# An antibody Fv against YoeB

The target is the putative mRNA interferase YoeB from Cytophagales.

Target sequence: MKSQRSVKRDITFSLKALGDLQSWMTENPKIAQKIAEFAEECARTPFDGKGKPEPLKHGIYKTYWSRRLETGHRFIYKVDDSAVYIASCKGHYDDK

Starting heavy (HC) and light (LC) chains, each numbered sequentially: VH: EVQLVESGGVLVKPGGSLKLSCAASGFTFNRYAMSWVRQTPEKRLEWVATITHNSDNIYYTDDVKGRFTVSRDNARNNLFLQMSHLRSEDTGIYYCSRRDFFPVFAFWGRGTTLTVSS VL: DIQMTQSPTSLSVSVGETVTITCRISENVDINLAWYQQKEGKSPQLLVYAADNLADGVPSRFSGSGSGTQYSLKINSLQSEDFGNYYCQHAKSYPFTFGGGTKVEIK

The two are predicted to dock like this:
């Protein structure tokens, strides 16, 4: 009964992030699929992996992380031991 | 105000068993992962174990795997560390800590002292 | 395991001096680094998270910096209440490890 090789976390979408995902399902399903892939990867390896994960230092997303979805669009999330909290997955925020 | 109060630390002979407790208050206990961190007599800090908010995932440092079991009672806001096959290297102050974002040890209890000695 | 090397191991300083403590890490931890202060006879307390974010209630004379594999904690104009032990800790992945500590004591 030892711990697994990777940490497993729940995935939580904010209402904004869920709306963003729903929009992508219509506008560009490949990006919606990428959001699901990022969410799954973040649950295991939140600080490393696809989309060039970067910590955000300024603004309303201070203490969050960002991964690149597409030109002009970011996957914004924070994490603790229990979960990944997805705040946004459409648009780009200045890190200021 | 977040409060964490550990108890149960005593003198125990090598090979013995002991259960530590941590009473938590001042926050929504079942929303946070909790950890045990120990401090050796040489003042080194060592992470021991972490249990997620709902006990679905539990992580141990290699030294204690198979000997220690962390658990929690979310109805009563308690964290526990069941220890067995204790060694002199397990001697130290055991802190209960609430985990937070950027998985840090944001809040620490007062500690309870375990001594493993003949 | 990620190895953490703090320097110096100890400092003797006077009130009003500026102190810098360095943490070198065996691999990139992507700013997932925290600093803790422990005063004699007390529990550790979080000072800095995510390399350069001060925890609530921490005086502005404390600051964190760094990236990748090297991080620093700076104490400007050290006060008498700042004497004690300081620890870095990476928060990147299990197992979480701490630096060996730096004792800051009165000269």
């Amino acid at each position: 009964m030892k711990s697994q090789r990777s940490v497993k976390r729940d995935i939580t979408f904010s209402l904004k992030a869920l709306g963003d995902l729903q929009s992508w399902m219509t506008e560009n399903p490949k990006i919606a699929q990428k959001i699901a892939e990022f969410a799954e990867e973040c649950a295991r390896t939140p600080f490393d992996g696809k989309g060039k994960p970067e910590p955000l230092k300024h603004g309303i997303y201070k203490t969050y992380w960002s991964r690149r979805l597409e030109t002009g669009h970011r996957f914004i999330y924070k994490v603790d031991d229990s979960a990944v909290y997805i705040a946004s997955c459409k648009g780009h925020y200045d890190d200021k | 105000e977040v409060q964490l109060v550990e108890s149960g630390g005593v003198l125990v002979k090598p090979g013995g068993s002991l259960k530590l407790s941590c009473a938590a208050s001042g926050f929504t206990f079942n929303r946070y992962a909790m950890s045990w961190v120990r401090q050796t007599p040489e003042k080194r800090l060592e992470w021991v174990a972490t249990i997620t908010h709902n006990s679905d995932n539990i992580y141990y440092t290699d030294d204690v795997k198979g000997r220690f079991t962390v658990s929690r009672d979310n109805a009563r806001n308690n964290l526990f560390l069941q220890m067995s096959h204790l060694r002199s290297e397990d001697t130290g102050i055991y802190y209960c800590s609430r985990r937070d974002f950027f998985p840090v040890f944001a809040f620490w209890g007062r500690g309870t002292t375990l001594t493993v000695s003949s | 395991d990620i190895q953490m090397t703090q320097s110096p191991t100890s400092l003797s300083v006077s009130v009003g001096e500026t102190v810098t403590i360095t943490c070198r890490i065996s691999e990139n931890v992507d700013i997932n680094l925290a600093w803790y202060q422990q005063k004699e006879g007390k529990s550790p307390q979080l000072l800095v998270y995510a390399a350069d974010n001060l925890a609530d209630g921490v005086p502005s004379r404390f600051s964190g910096s760094g990236s990748g594999t090297q991080y620093s904690l700076k104490i400007n104009s050290l006060q008498s209440e700042d004497f004690g032990n300081y620890y870095c800790q990476h928060a990147k992945s299990y197992p979480f490890t701490f630096g060996g500590g730096t004792k800051v004591e009165i000269k």

Every structure and binding outcome here comes from prediction, and nothing has been measured.

## Around target Asp81 and Ser82

Variant 1 combines HC T52S and LC Y94R. HC Thr52 rests against target Ser82, while LC Tyr94 lies on target Val7 and hydrogen-bonds to Asp81. Predicted affinity decreases sharply from the starting design, and no reliable pose emerges. Arginine could pair with aspartate, but may be a poor substitute for a ring against valine; the missing threonine methyl could also matter.

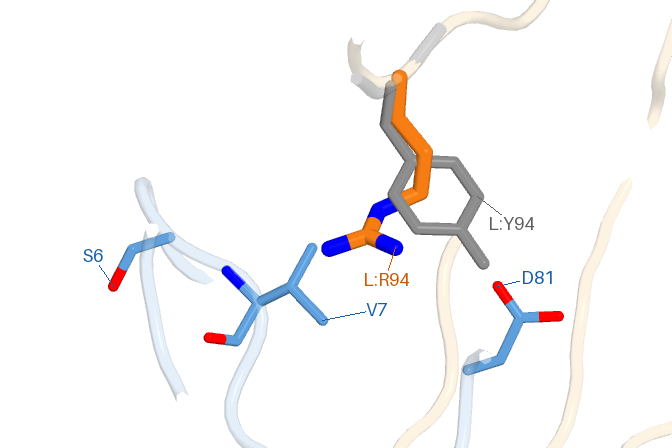
LC Y94R is overlaid on the earlier pose near target Ser6, Val7 and Asp81, with the old side chain gray, the new one orange and the target blue. Here and below, any dashes link polar atoms that lie close in one sampled model; only those that persist from model to model count as bonds in the text.

Variant 2 makes HC R99L and HC F102A. HC Arg99 forms a salt bridge with target Asp81. HC Phe102 covers target Thr63 and Trp65 and makes a backbone hydrogen bond with Val79. The variant underperforms badly in silico, leaving its placement uncertain. Leucine cannot form the bridge and alanine offers little surface, so either could be responsible.

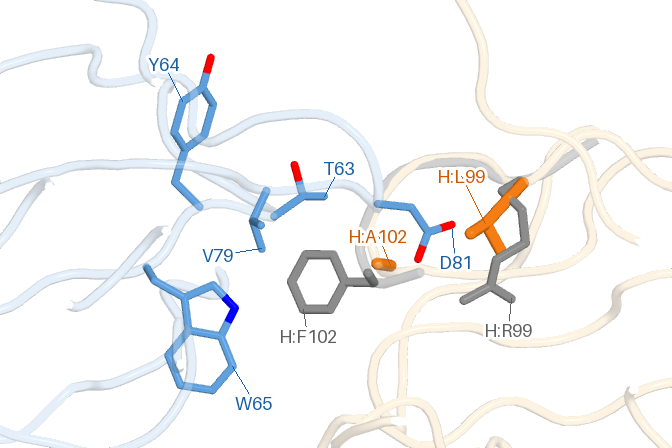
HC R99L and F102A are overlaid on the earlier pose beside target Thr63, Trp65, Val79 and Asp81.

## The target's Phe47–Trp65 surface and Arg5 loop

Variant 3 pairs HC F102N, at that same site against target Thr63, Trp65 and Val79, with LC N32F, where asparagine touches target Phe47. It is expected to be a much stronger binder and becomes the best design so far. HC Asn102 keeps the Val79 backbone bond and adds hydrogen bonds to target Trp65 and the Thr63 backbone. LC Phe32 covers target Pro46 and Phe47. Elsewhere, target Arg5 gains salt bridges with HC Asp62 and LC Asp1, plus a backbone bond with LC Tyr94, which leaves Val7. Both mutations plausibly suit their surroundings, an amide by polar groups and a ring by nonpolar ones, but their contributions cannot be separated.

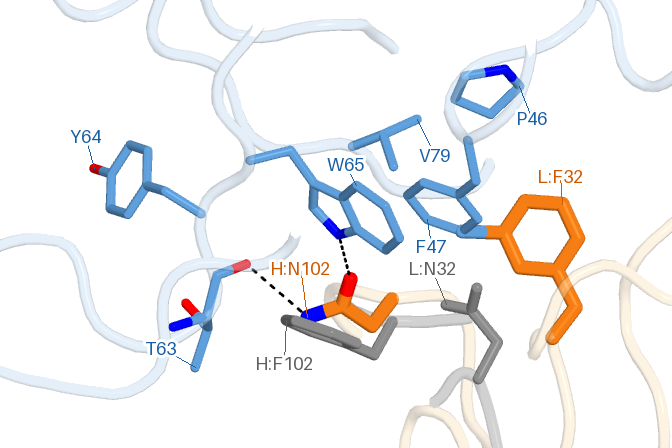
HC F102N and LC N32F are shown with target Pro46, Phe47, Thr63, Trp65 and Val79.

Variant 4 introduces LC D30N and LC Y94D. LC Asp30 sits near the like-charged target Asp48, and LC Tyr94 lies against target Arg5. Predicted affinity decreases relative to variant 3. LC Asn30 hydrogen-bonds to target Asp48 and the Phe47 backbone, but LC Asp94 only grazes Arg5, whose salt bridges with the binder disappear. Loosening the hold on Arg5 may cost more than relieving the repulsion gains.

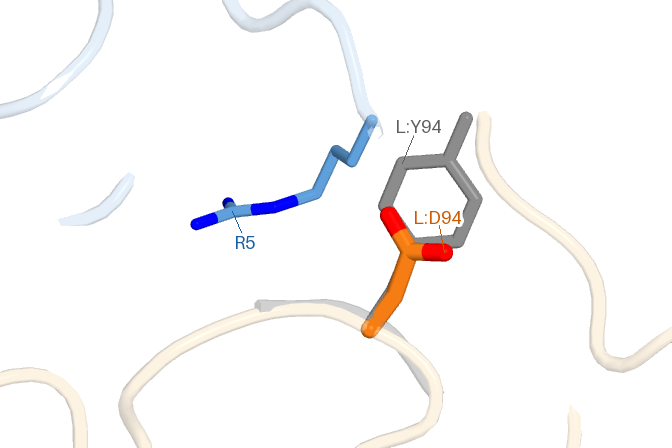
LC Y94D is shown near target Arg5, with the old binder overlaid on the new pose.

Variant 5 tries HC P103Y and LC F32E. HC Pro103 contacts target Asp80, and LC Phe32 covers target Pro46 and Phe47. The result is expected to be a far weaker binder, with no dependable pose. Glutamate puts charge against a nonpolar patch, while tyrosine may crowd or reshape CDR-H3.

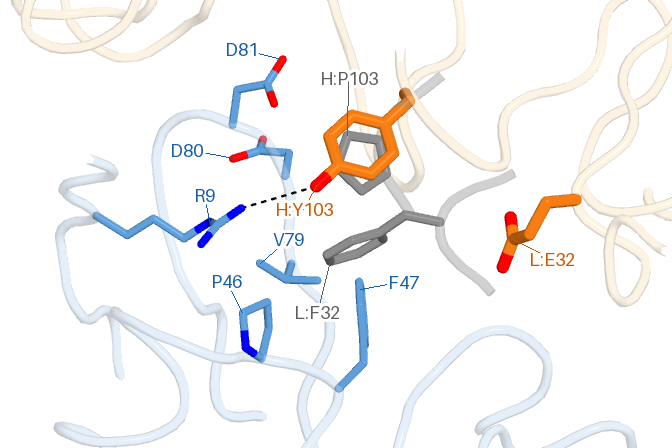
HC P103Y and LC F32E are shown among target Arg9, Pro46, Phe47 and Asp80.

In variant 6, HC R99D replaces the salt-bridge partner of target Asp81, and LC D30Y replaces the acid near target Asp48. Predicted affinity decreases steeply, and the complex cannot be modelled reliably. Aspartate facing Asp81 would turn attraction into repulsion. Together with variant 2, this suggests that HC Arg99 matters, although neither tests it alone.

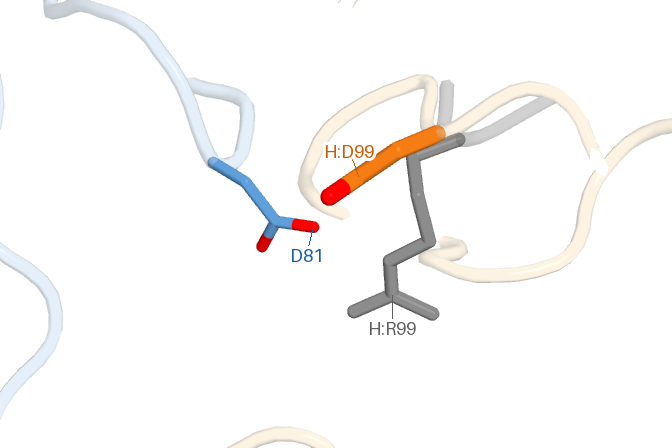
HC R99D is overlaid on the earlier pose next to target Asp81.

Variant 7 carries LC I31L and LC A91S. LC Ile31 rests on target Trp65, whereas LC Ala91 has no consistent target contact. This variant outperforms variant 3 in silico and is carried forward. LC Leu31 only brushes target Phe47 and Trp65, and LC Ser91 still lacks a steady partner. The contacts do not explain the gain.

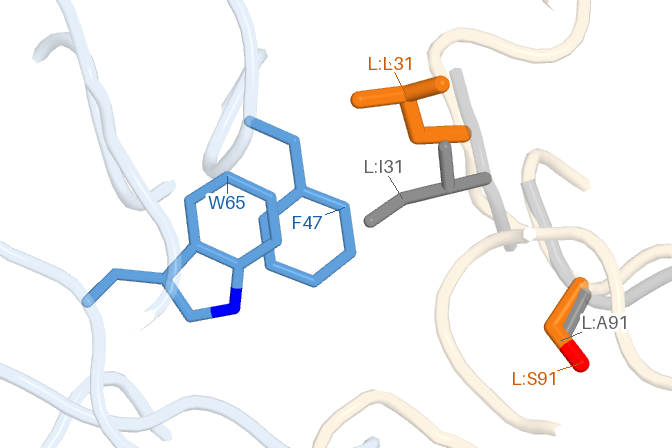
LC I31L and A91S are shown with target Phe47 and Trp65.

## The target's Lys78–Tyr85 region and N-terminal loop

Variant 8 combines HC F101V with LC Y94E. HC Phe101 lies across target Lys78, Asp80 and Tyr85, while LC Tyr94 contacts target Arg5 and Ser6. Against variant 7, predicted affinity decreases greatly. HC Val101 touches Lys78 and Val79 but no longer reaches Asp80 or Tyr85, and LC Glu94 makes no lasting contact. Both sites probably benefit from a broad ring. As in variant 4, an acid at LC 94 forms no salt bridge with target Arg5.

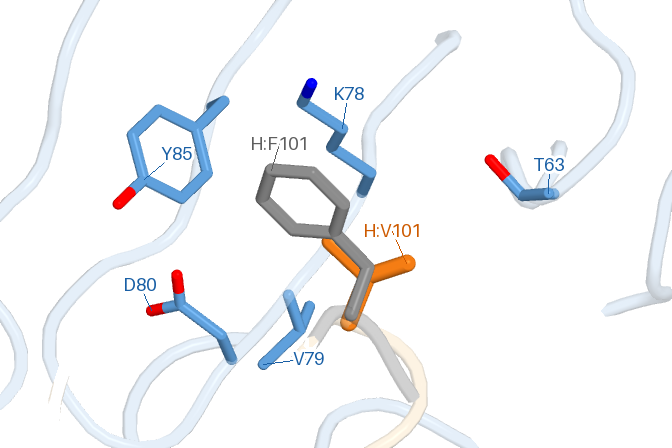
HC F101V is shown with target Lys78, Val79, Asp80 and Tyr85.

Variant 9 makes HC Y59F and LC S93T. HC Tyr59 touches target Val7 and hydrogen-bonds to the Lys8 backbone; LC Ser93 just grazes target Arg5. It is expected to be a stronger binder than variant 7 and becomes the best design so far. HC Phe59 has no steady contact, but LC Thr93 now rests against Arg5. LC Asp30, Leu31 and Phe32 gain contacts with target Thr45, Phe47 and Arg9, respectively, while HC His53 and Asn102 lose hydrogen bonds to target Ser82 and Thr63. Closer light-chain packing seems to outweigh these losses, though either mutation could cause the shift.

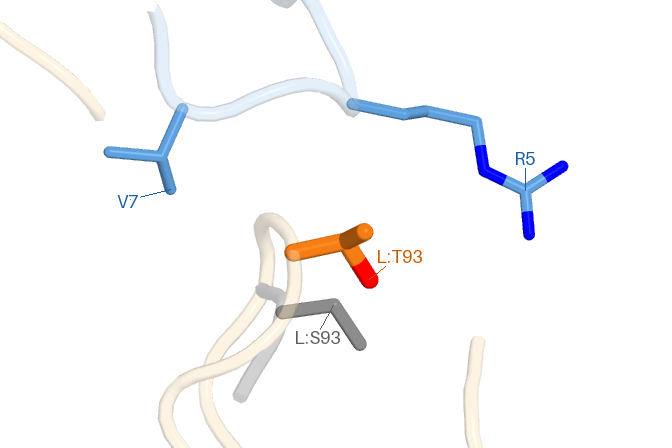
LC S93T is shown beside target Arg5 and Val7.

Variant 10 brings HC T52I and HC D100M, whose original residues lightly touch target Ser82 and Asp80, respectively. It underperforms variant 9 by a wide margin in silico and has no trustworthy pose. Such faint contacts hardly account for this; the polar residues may instead support the binder's loop shapes.

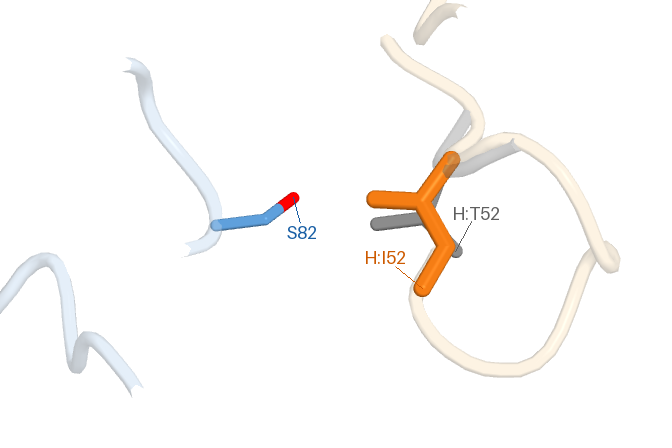
HC T52I is overlaid on the earlier pose near target Ser82.

## The light chain's contacts and neighboring heavy-chain loops

Variant 11 pairs LC F32R with LC A50Y. LC Phe32 contacts target Arg9, Pro46 and Phe47, and LC Ala50 sits against target Phe47 and Trp65. Predicted affinity decreases drastically, and the binding mode is unresolved. Arginine would bring positive charge near Arg9, and tyrosine may not fit the space alanine occupies.

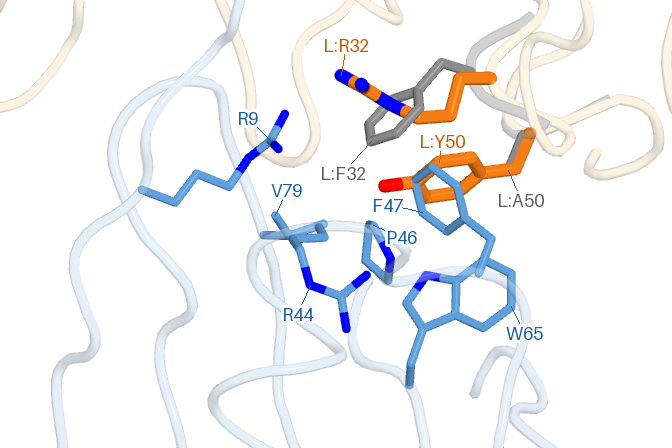
LC F32R and A50Y are overlaid on the earlier pose among target Arg9, Pro46, Phe47 and Trp65.

Variant 12 tests HC F101W and LC Y94T. HC Phe101 spans target Lys78, Asp80 and Tyr85; LC Tyr94 touches target Val7 and shares a backbone bond with Arg5. A much weaker binder is expected, and no convincing pose is found. Tryptophan may be too large where valine seemed too small. However, both variants also remove LC Tyr94, which could explain both declines.

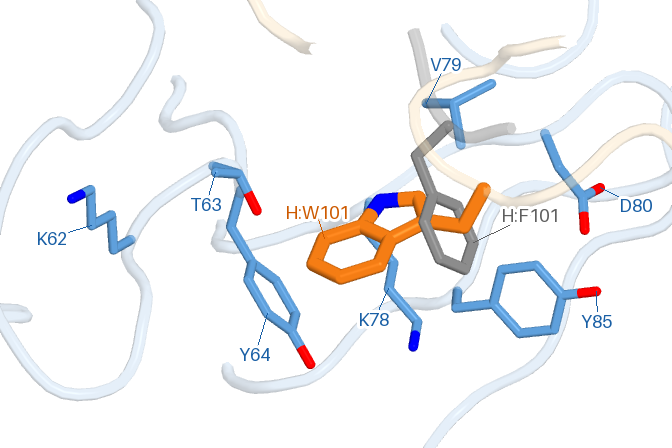
HC F101W is shown with target Lys78, Val79, Asp80 and Tyr85.

Variant 13 applies HC T52S and LC T93S, trimming the threonines that graze target Ser82 and rest on target Arg5, respectively. It underperforms severely in silico, without a reliable pose. Earlier designs dock with LC Ser93, so suspicion falls on HC 52, also changed in variants 1 and 10. Threonine's particular shape may matter there, though it is never tested alone.

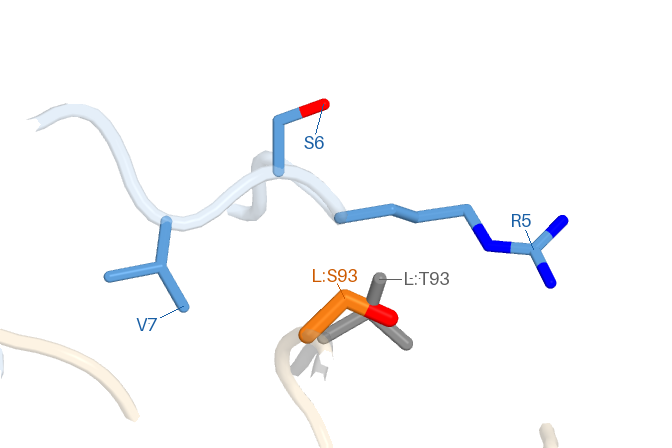
LC T93S is overlaid on the earlier pose beside target Arg5, Ser6 and Val7.

Variant 14 combines HC P103F and LC L31I. HC Pro103 touches target Asp80, and LC Leu31 touches target Phe47. Predicted affinity decreases substantially. The binder adopts a different pose, with HC Phe103 against target Phe47, Val79, Asp80 and Asp81, and LC Ile31 against target Pro55. Since variant 3 tolerates LC Ile31, the proline's loss is the likelier cause, despite the ring's wider contacts.

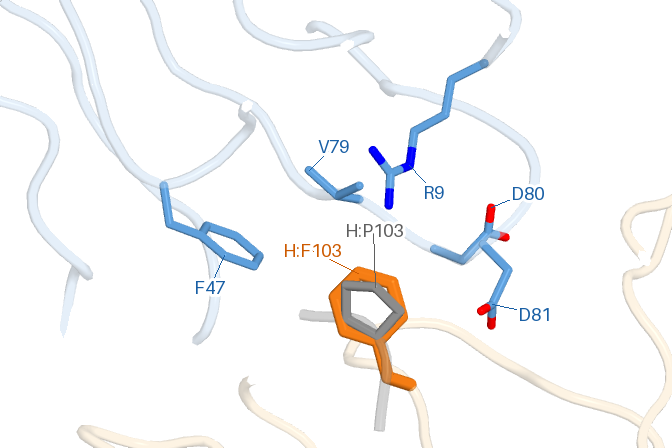
HC P103F is shown with target Phe47, Val79, Asp80 and Asp81.

Variant 15 makes HC P103Q, again beside target Asp80, and LC Y49R, at a framework tyrosine that skims target Lys57. This is expected to be a far weaker binder than variant 9. The pose changes: HC Gln103 hydrogen-bonds to target Arg9, and LC Arg49 has no stable contact. Lys57 may repel the arginine, while variants 5 and 14 support the inference that proline holds CDR-H3 in a useful shape.

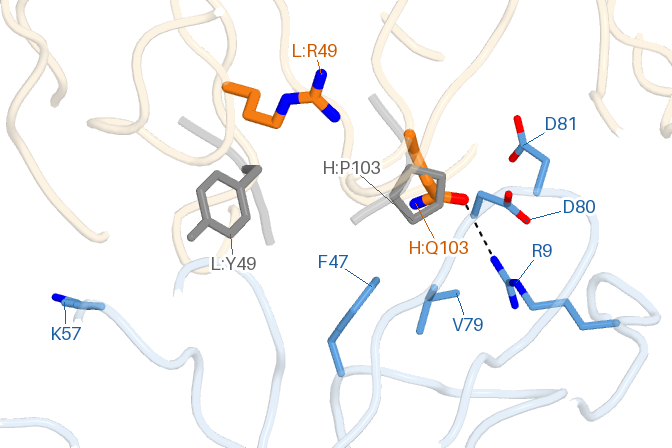
HC P103Q and LC Y49R are shown with target Arg9, Lys57 and Asp80.

## The whole interface

Variant 9 is the best design overall and greatly outperforms the start in silico, with a confidently modelled interface. It carries HC Y59F and F102N, and LC I31L, N32F, A91S and S93T.

Final sequence: VH: EVQLVESGGVLVKPGGSLKLSCAASGFTFNRYAMSWVRQTPEKRLEWVATITHNSDNIFYTDDVKGRFTVSRDNARNNLFLQMSHLRSEDTGIYYCSRRDFNPVFAFWGRGTTLTVSS VL: DIQMTQSPTSLSVSVGETVTITCRISENVDLFLAWYQQKEGKSPQLLVYAADNLADGVPSRFSGSGSGTQYSLKINSLQSEDFGNYYCQHSKTYPFTFGGGTKVEIK

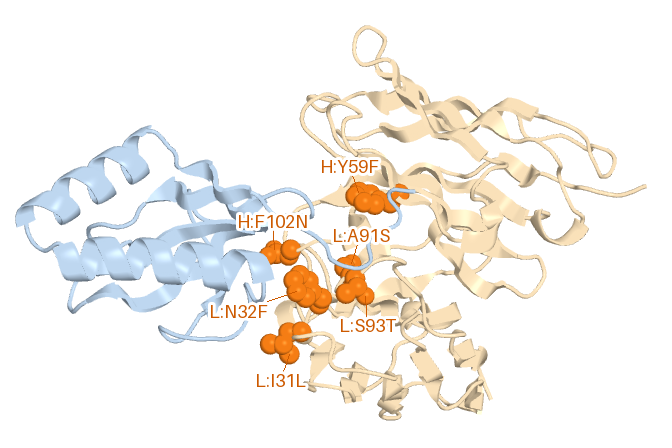
The final complex is shown with the target pale blue, the binder pale orange and side chains that differ from the start as orange spheres.

Although every mutation is tested in a pair, the predictions favor a consistent CDR-H3. HC 99 offers arginine to target Asp81, and HC 101 lays phenylalanine across target Lys78, Asp80 and Tyr85. HC 102 presents an amide to target Trp65 while bonding to Val79 through its backbone, and HC 103 stays proline.

On the light chain, they favor nonpolar cover for the target's Pro46, Phe47 and Trp65 surface: leucine at LC 31, phenylalanine at LC 32 and a small alanine at LC 50. LC Thr93 and Tyr94 hold the target's Arg5–Val7 loop, and LC Asp56 forms a salt bridge with target Lys62.

The predictions argue against charge at LC 32 or 94, removing the positive charge at HC 99, resizing HC Phe101 and replacing HC Pro103. They also favor keeping HC Thr52, slight as its target contact is.